Student: The target is an HTH-domain transcriptional regulator from Natranaeroarchaeum, possibly just one domain of it: MSQVGHHAPLPEGITSPRAKLVYLHIAVSGGASVQELEQTLRMSKLALFGVLDSLESAGFISQVDHRYTCKT

The starting binder is a nanobody: QVQLQESGGGLVQPGGSLRLSCAASGSLSGFSRIGWYRQDPGKGRELVALIFKDGETDYAGSVKGRFTISRDNAKNTVYLEMSSLKPEDTAVYYCNAVQIRRGLPSRNFWGQGTQVTVSS

A model of the two together, with the target as the first chain:
Amino acid sequence: MSQVGHHAPLPEGITSPRAKLVYLHIAVSGGASVQELEQTLRMSKLALFGVLDSLESAGFISQVDHRYTCKT
Amino acid sequence: QVQLQESGGGLVQPGGSLRLSCAASGSLSGFSRIGWYRQDPGKGRELVALIFKDGETDYAGSVKGRFTISRDNAKNTVYLEMSSLKPEDTAVYYCNAVQIRRGLPSRNFWGQGTQVTVSS
């Protein structure tokens, strides 16, 4: 069974359940597109972009070439 | 460097309507998405409406059926038409545009905001 946060521990500043889920998926997969996140997490685009913009603004992730990756 | 300027805010009675405009200093065609956020004092920004490069739109549940986002590429302007306004729609409304760049972090552009106040 996989362990949550094994390769990319959850930063303390991520508080909402949706933000944690989105961040962890990006961390575990080594990066993700919006389409991959939308399909895997079953979130609407608006809900997903709201979370992604918050994570990006807080400095936890960045987007390059349509892909989000975790910032170290 | 693209600049965004919102306008059209104001004071309106509950049940009223307003049309917000977001004028860009350059072409809208370079943006992957454009959206409207709103913010109450002391709270984070809430994303309420999105329009994508292909014209697809999405809305927060709290505004669905009352707000409509649209764009006019010839005028480099994005609109938010708001109807059936409620006191809880009171906020500063911000336009945001996102540019995705090849090999570089995406670029976010924000306007200065326009106040919408729904009060009797």
């Amino acid at each position: 069974m996989s362990q949550v946060g094994h390769h990319a521990p959850l930063p303390e500043g991520i508080t909402s359940p949706r933000a944690k889920l989105v961040y962890l998926h990006i961390a575990v997969s080594g990066g993700a597109s919006v389409q991959e996140l939308e399909q895997t997490l079953r979130m609407s685009k608006l809900a997903l972009f709201g979370v992604l913009d918050s994570l990006e603004s807080a400095g936890f992730i960045s987007q390059v070439d349509h892909r989000y990756t975790c910032k170290t | 460097q693209v600049q965004l300027q919102e306008s059209g805010g104001g004071l309106v009675q509950p049940g009223g309507s307003l049309r917000l405009s977001c004028a860009a200093s350059g072409s809208l065609s370079g943006f992957s998405r454009i959206g409207w956020y709103r913010q109450d004092p002391g709270k984070g920004r809430e994303l309420v409406a999105l329009i994508f490069k292909d014209g697809e739109t999405d809305y927060a549940g709290s505004v669905k059926g009352r707000f409509t986002i649209s764009r006019d590429n010839a005028k480099n302007t994005v609109y938010l038409e708001m109807s059936s306004l409620k006191p809880e729609d009171t906020a500063v409304y911000y336009c945001n545009a996102v540019q995705i760049r090849r090999g570089l972090p995406s670029r976010n552009f924000w306007g200065q905001g326009t106040q919408v106040t729904v009060s009797s």

Where do they meet?

Tutor: Numbering each chain sequentially, the site spans the target's helical Lys45, Leu46, Phe49, Gly50, Asp53 and Glu56, strand residues Ser62 to Val64, and loop residues Asp65 and His66. The binder's CDR1, CDR2 and framework cover the helical part, while CDR3 follows the strand and loop. All structures and binding effects here come from a prediction model, not from measurement.

Student: Taking the start as the reference, what about Tyr59→His, Leu104→Ala and Ser106→Ile?

Tutor: Binder Tyr59 grazes target Leu46, Leu104 grazes the strand and loop, and Ser106 hydrogen-bonds to target Glu56 and Gln63. Predicted affinity falls. Ile106 keeps the backbone bond to Gln63, but lacks the hydroxyl for the other bonds, which may explain the drop.

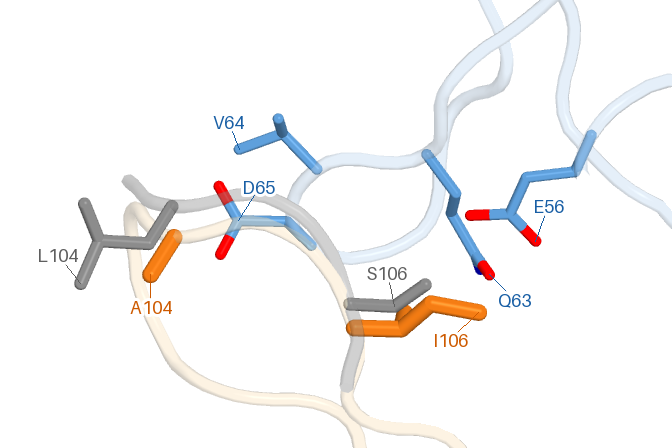
Ser106→Ile and Leu104→Ala near target Glu56, Gln63, Val64 and Asp65, with old side chains gray, new ones orange and target residues blue. Each close-up shows one of several predicted models, with close polar atoms joined by dashes; the description keeps to bonds found in a majority of the models.

Student: And Arg33→Lys, in CDR1?

Tutor: Arg33 lies against target Phe49 and forms a salt bridge with Asp53. The variant scores below the reference. Lysine keeps both contacts, so they don't explain it; perhaps arginine's flat guanidinium fits better.

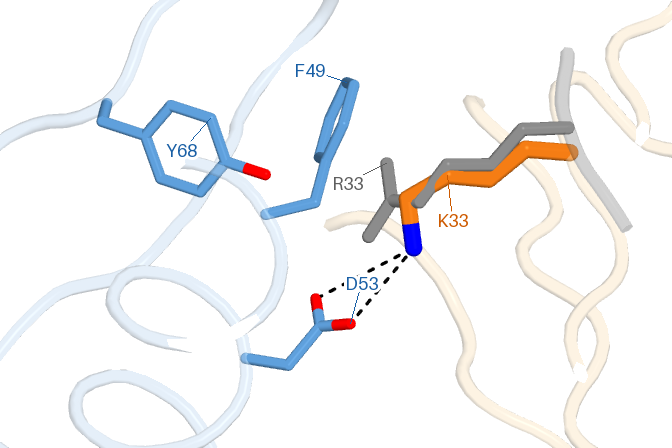
Arg33→Lys beside target Phe49, Asp53 and Tyr68.

Student: What about Leu50→Ala, Leu104→Phe and Ser106→Tyr?

Tutor: Binder Leu50 rests on target Leu46 and Phe49, while Leu104 and Ser106 line the strand. This variant is far less likely to bind, by the model, which cannot place it confidently. Lost hydrophobic packing or crowding by the new rings could be responsible.

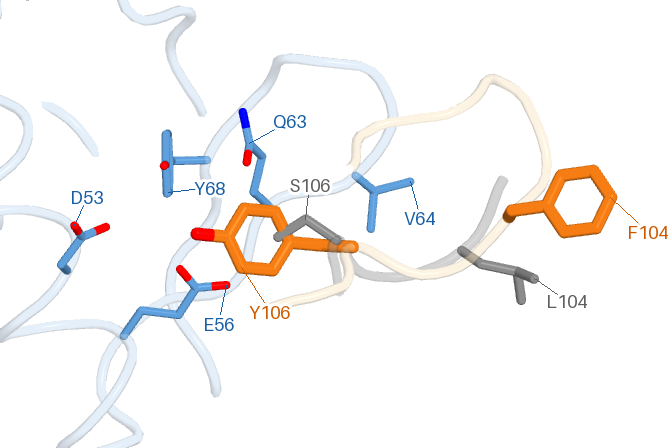
Ser106→Tyr and Leu104→Phe overlaid on the reference pose, near target Glu56, Gln63 and Val64.

Student: Asp58→Gly with Arg102→Ser?

Tutor: Binder Asp58 touches target Leu46 and hydrogen-bonds to its backbone; Arg102 only brushes Asp65. The pair is predicted to diminish binding. Ser102 still brushes Asp65, but Gly58 gives up the bond and most of the packing, the likelier cost.

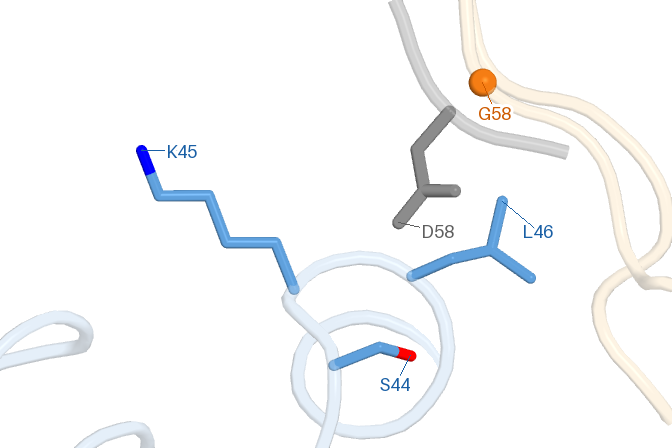
Asp58→Gly beside target Ser44, Lys45 and Leu46.

Student: How does Arg33→Leu fare with Arg101→Tyr?

Tutor: Arg33 holds target Phe49 and Asp53, whereas Arg101 hardly reaches Asp65. Predicted affinity falls sharply, and no reliable pose emerges. Leucine cannot form the salt bridge, a plausible cause, though Tyr101 may contribute.

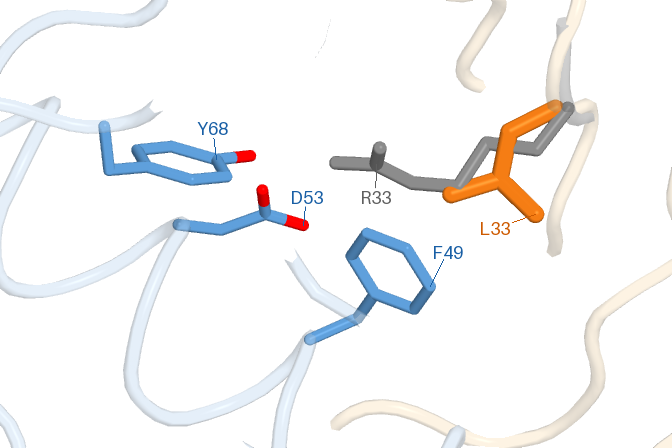
Arg33→Leu overlaid on the reference pose, near target Phe49, Asp53 and Tyr68.

Student: Ile100→Pro and Ser106→Gly?

Tutor: Binder Ile100 sits against target Gln63, Asp65 and His66, and Ser106 bonds to Glu56 and Gln63. The variant is less likely to bind, by the model. Pro100 makes no lasting contact and Gly106 keeps only its backbone bond, probably loosening CDR3's hold.

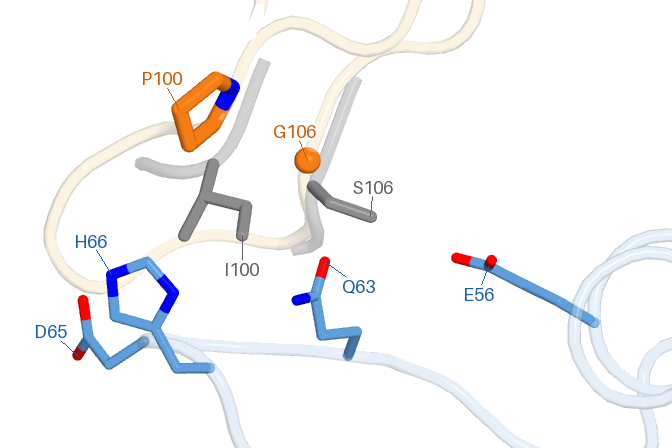
Ser106→Gly and Ile100→Pro near target Glu56, Gln63, Asp65 and His66.

Student: What if Asp58→Gly comes with Gly103→Asp?

Tutor: Asp58 bonds to target Leu46, and Gly103's backbone to Asp65. This scores below the reference. Binder Arg101 gains a backbone bond to Asp65, but Ser106 loses a bond to Gln63 and Gly58 scarcely meets Leu46. Asp103 also brings negative charge near Asp65, presumably a repulsion.

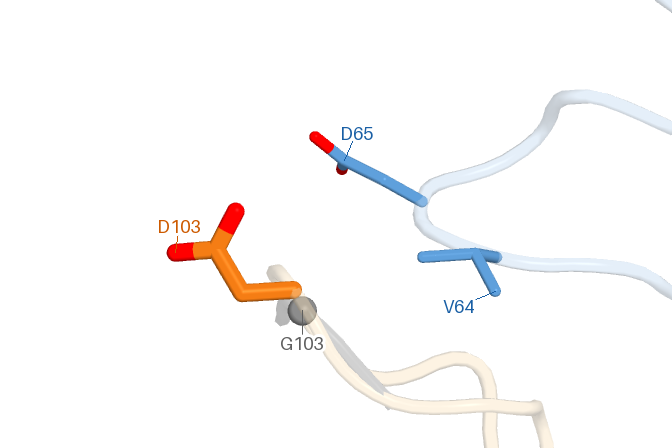
Gly103→Asp beside target Val64 and Asp65.

Student: Arg101→Lys alone?

Tutor: Arg101 just skims target Asp65. Predicted affinity is essentially unchanged, and the reference stays. Lysine skims it too, with the same charge, so this peripheral position seems to accept either.

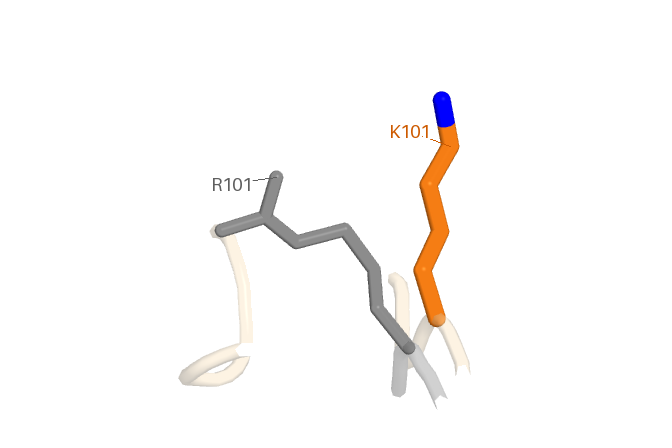
Arg101→Lys, with no target residue close enough to draw.

Student: And Asp58→Tyr, Leu104→Met and Pro105→Arg?

Tutor: Asp58 bonds to target Leu46, Leu104 makes glancing contact, and Pro105 leans on Val64. Together they are predicted to diminish binding. Tyr58 loses the bond, and Arg105 meets target Ser62 but approaches the like-charged Lys71. These costs apparently outweigh gains elsewhere, including a bond from binder Asn108 to target Glu56.

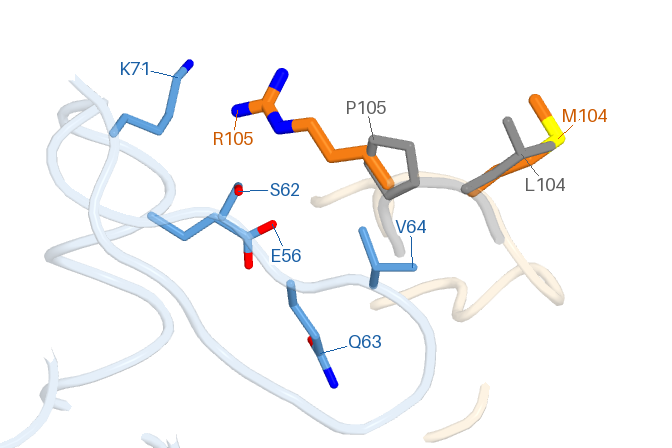
Pro105→Arg and Leu104→Met near target Ser62, Gln63, Val64 and Lys71.

Student: Asp58→Gln, Ile100→Val and Leu104→Ser?

Tutor: These binder positions meet target Leu46, the Gln63 to His66 stretch and, faintly, the strand. The variant scores level with the reference, which stays. Gln58 and Val100 preserve their predecessors' contacts, suggesting that position 58 needs no charge and 100 tolerates a smaller branched side chain.

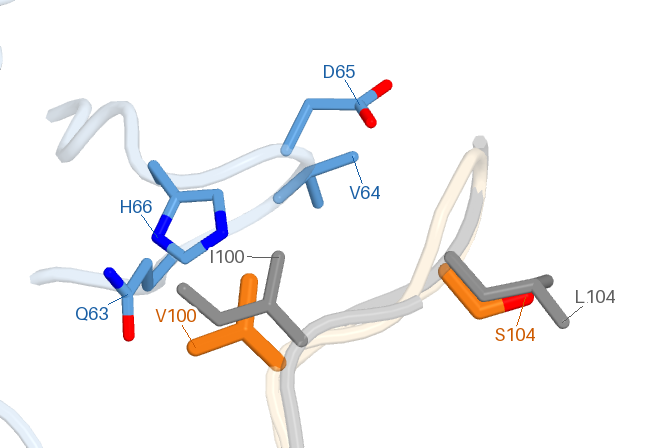
Ile100→Val and Leu104→Ser near target Gln63, Val64, Asp65 and His66.

Student: What of Asp58→Ala, Leu104→Trp and Pro105→Tyr?

Tutor: Asp58 bonds to target Leu46, Leu104 grazes the strand, and Pro105 touches Val64. The variant scores far below the reference, with its placement uncertain. Alanine cannot make aspartate's bond, and adjacent large rings may distort CDR3.

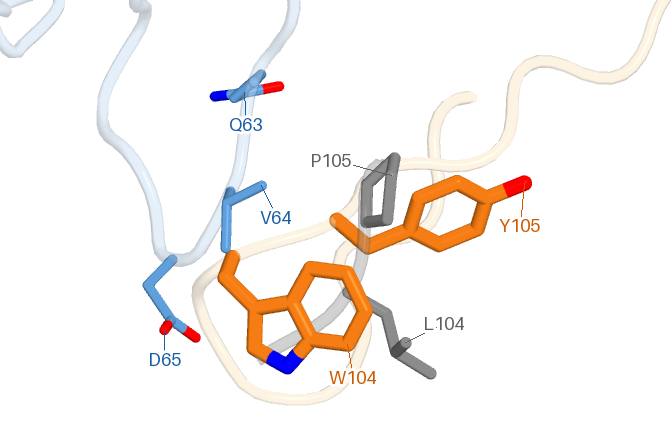
Leu104→Trp and Pro105→Tyr overlaid on the reference pose, near target Gln63, Val64 and Asp65.

Student: Asp58→Glu with Gly103→Thr?

Tutor: The old residues hydrogen-bond to target Leu46 and Asp65, respectively. Predicted affinity rises, making this the reference. Both bonds go, but Glu58 lies against target Lys45 and Leu46, while Thr103 brushes Val64. Binder Arg101 now bonds to Asp65's backbone, and Arg33 to target Tyr68. Glutamate's reach toward a positive lysine may help, though neither replacement is isolated.

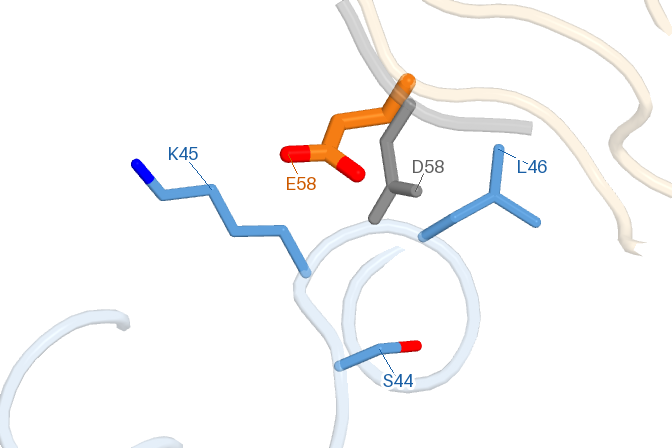
Asp58→Glu beside target Ser44, Lys45 and Leu46.

Student: From there, Arg33→Tyr, Leu50→Ile and Leu104→Ile?

Tutor: Binder Arg33 and Leu50 both touch target Phe49, Arg33 bonds to Tyr68, and Leu104 skims the strand. These are predicted to diminish binding greatly, leaving no dependable pose. Disturbed packing around Phe49 is a reasonable guess.

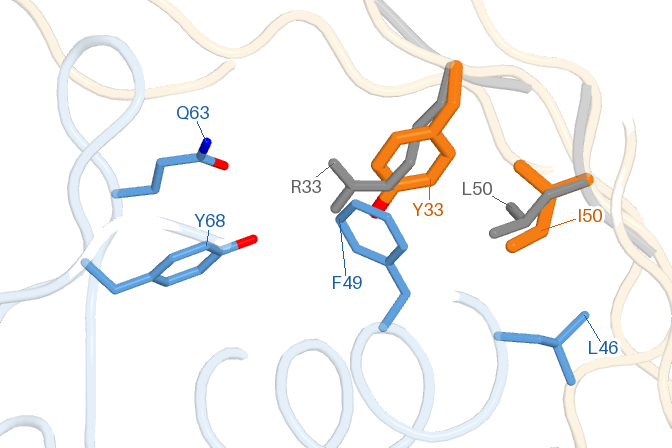
Arg33→Tyr and Leu50→Ile overlaid on the reference pose, near target Leu46, Phe49 and Tyr68.

Student: And Arg33→Gly by itself?

Tutor: That removes the side chain meeting target Phe49 and Tyr68. The variant is much less likely to bind, by the model, and finds no convincing position. As the only change, it points to arginine as an anchor.

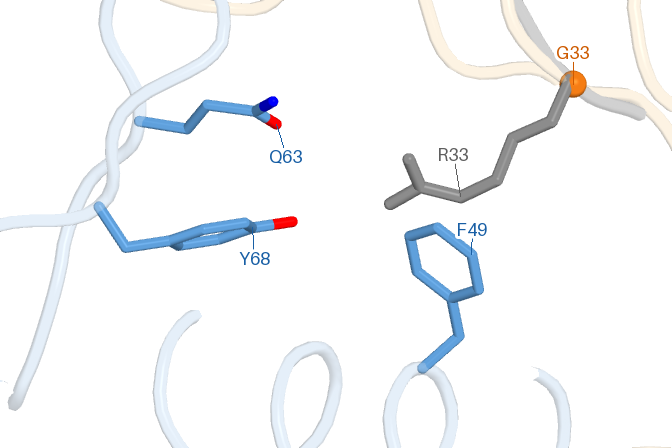
Arg33→Gly overlaid on the reference pose, near target Phe49, Gln63 and Tyr68.

Student: Ile34→Thr and Arg101→Ser?

Tutor: Binder Ile34 has no stable target contact, and Arg101 bonds backbone to backbone with Asp65. Predicted affinity falls. The contacts are unchanged and offer no explanation; weaker packing within the nanobody or lost positive charge are possibilities.

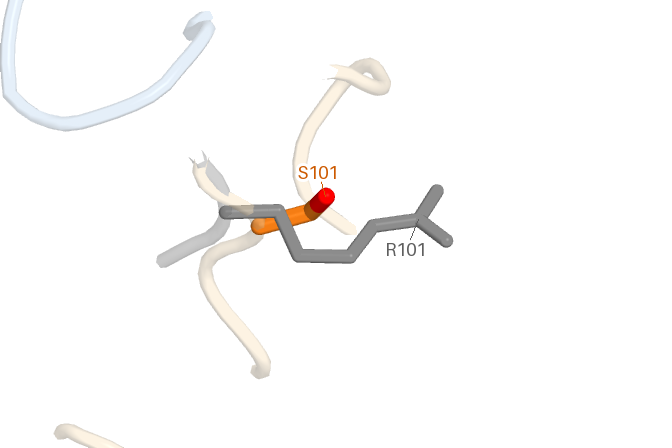
Arg101→Ser, with no target residue near enough to show.

Student: What about Phe52→Gln, in CDR2?

Tutor: Phe52 presses against target Lys45 and Phe49. The variant scores above the reference and replaces it. Gln52 touches both only lightly, and Arg33 loses its Tyr68 bond, but binder Leu50 regains contact with Leu46. Removing the ring may let the surfaces settle together differently.

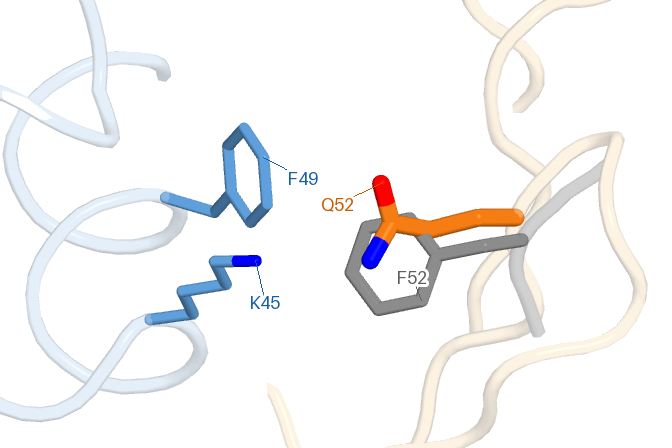
Phe52→Gln beside target Lys45 and Phe49.

Student: And Ser32→Asp, Leu104→Thr and Asn108→His?

Tutor: Binder Ser32 makes no persistent contact, Leu104 skims the strand, and Asn108 barely reaches target Glu56. The combination is predicted to boost binding and becomes the reference. Asp32 brushes target His66, and Thr104 stays peripheral. His108 lies against Asp53 and hydrogen-bonds to target Glu56, while Ser106 trades its own Glu56 bond for more bonding with Gln63. Histidine plausibly suits this acidic patch, but its share is unknown.

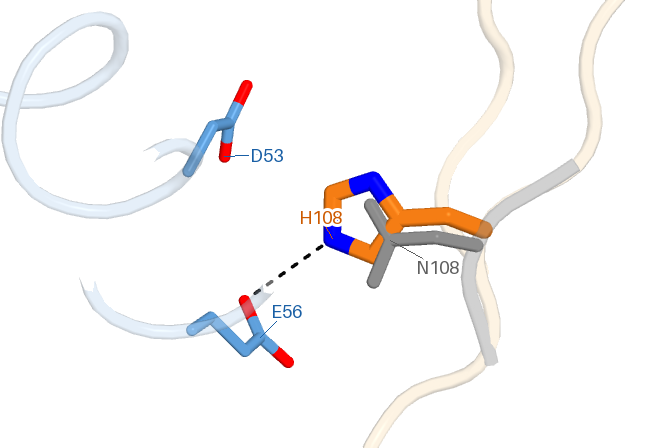
Asn108→His beside target Asp53 and Glu56.

Student: Which design is best overall?

Tutor: That one, which scores far above the start and has a confidently predicted interface. It carries Ser32→Asp, Phe52→Gln, Asp58→Glu, Gly103→Thr, Leu104→Thr and Asn108→His: QVQLQESGGGLVQPGGSLRLSCAASGSLSGFDRIGWYRQDPGKGRELVALIQKDGETEYAGSVKGRFTISRDNAKNTVYLEMSSLKPEDTAVYYCNAVQIRRTTPSRHFWGQGTQVTVSS

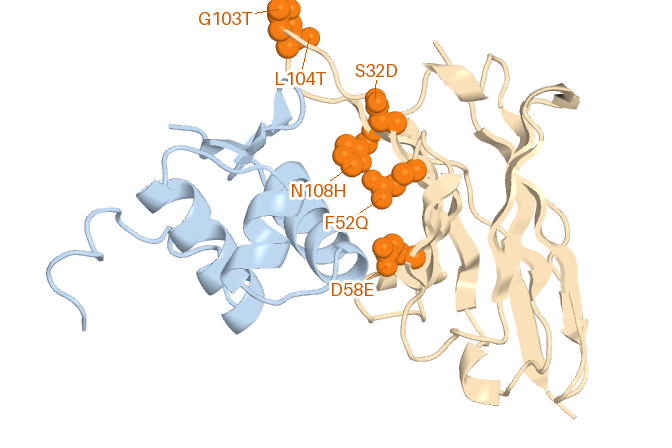
The final complex, with the target pale blue, the binder pale orange and side chains differing from the start as orange spheres.

Student: So what does this target want?

Tutor: On the helical side, the predictions favor binder leucines at 47 and 50 covering target Leu46 and Phe49, with Arg33 and Tyr37 engaging Asp53. Near target Lys45 they favor the binder's salt-bridging Glu56, a polar side chain such as glutamate at 58, and glutamine over phenylalanine at 52.

In CDR3 they favor a branched hydrophobic residue at 100, backbone bonds from 101 and 106 to target Asp65 and Gln63, serine at 106, and histidine at 108 facing target Asp53 and Glu56. They argue most clearly against replacing Arg33. More tentatively, since these changes come in combinations, they disfavor tiny residues at 50 or 58, large rings at 104 to 106, and like charges beside target Asp65 or Lys71.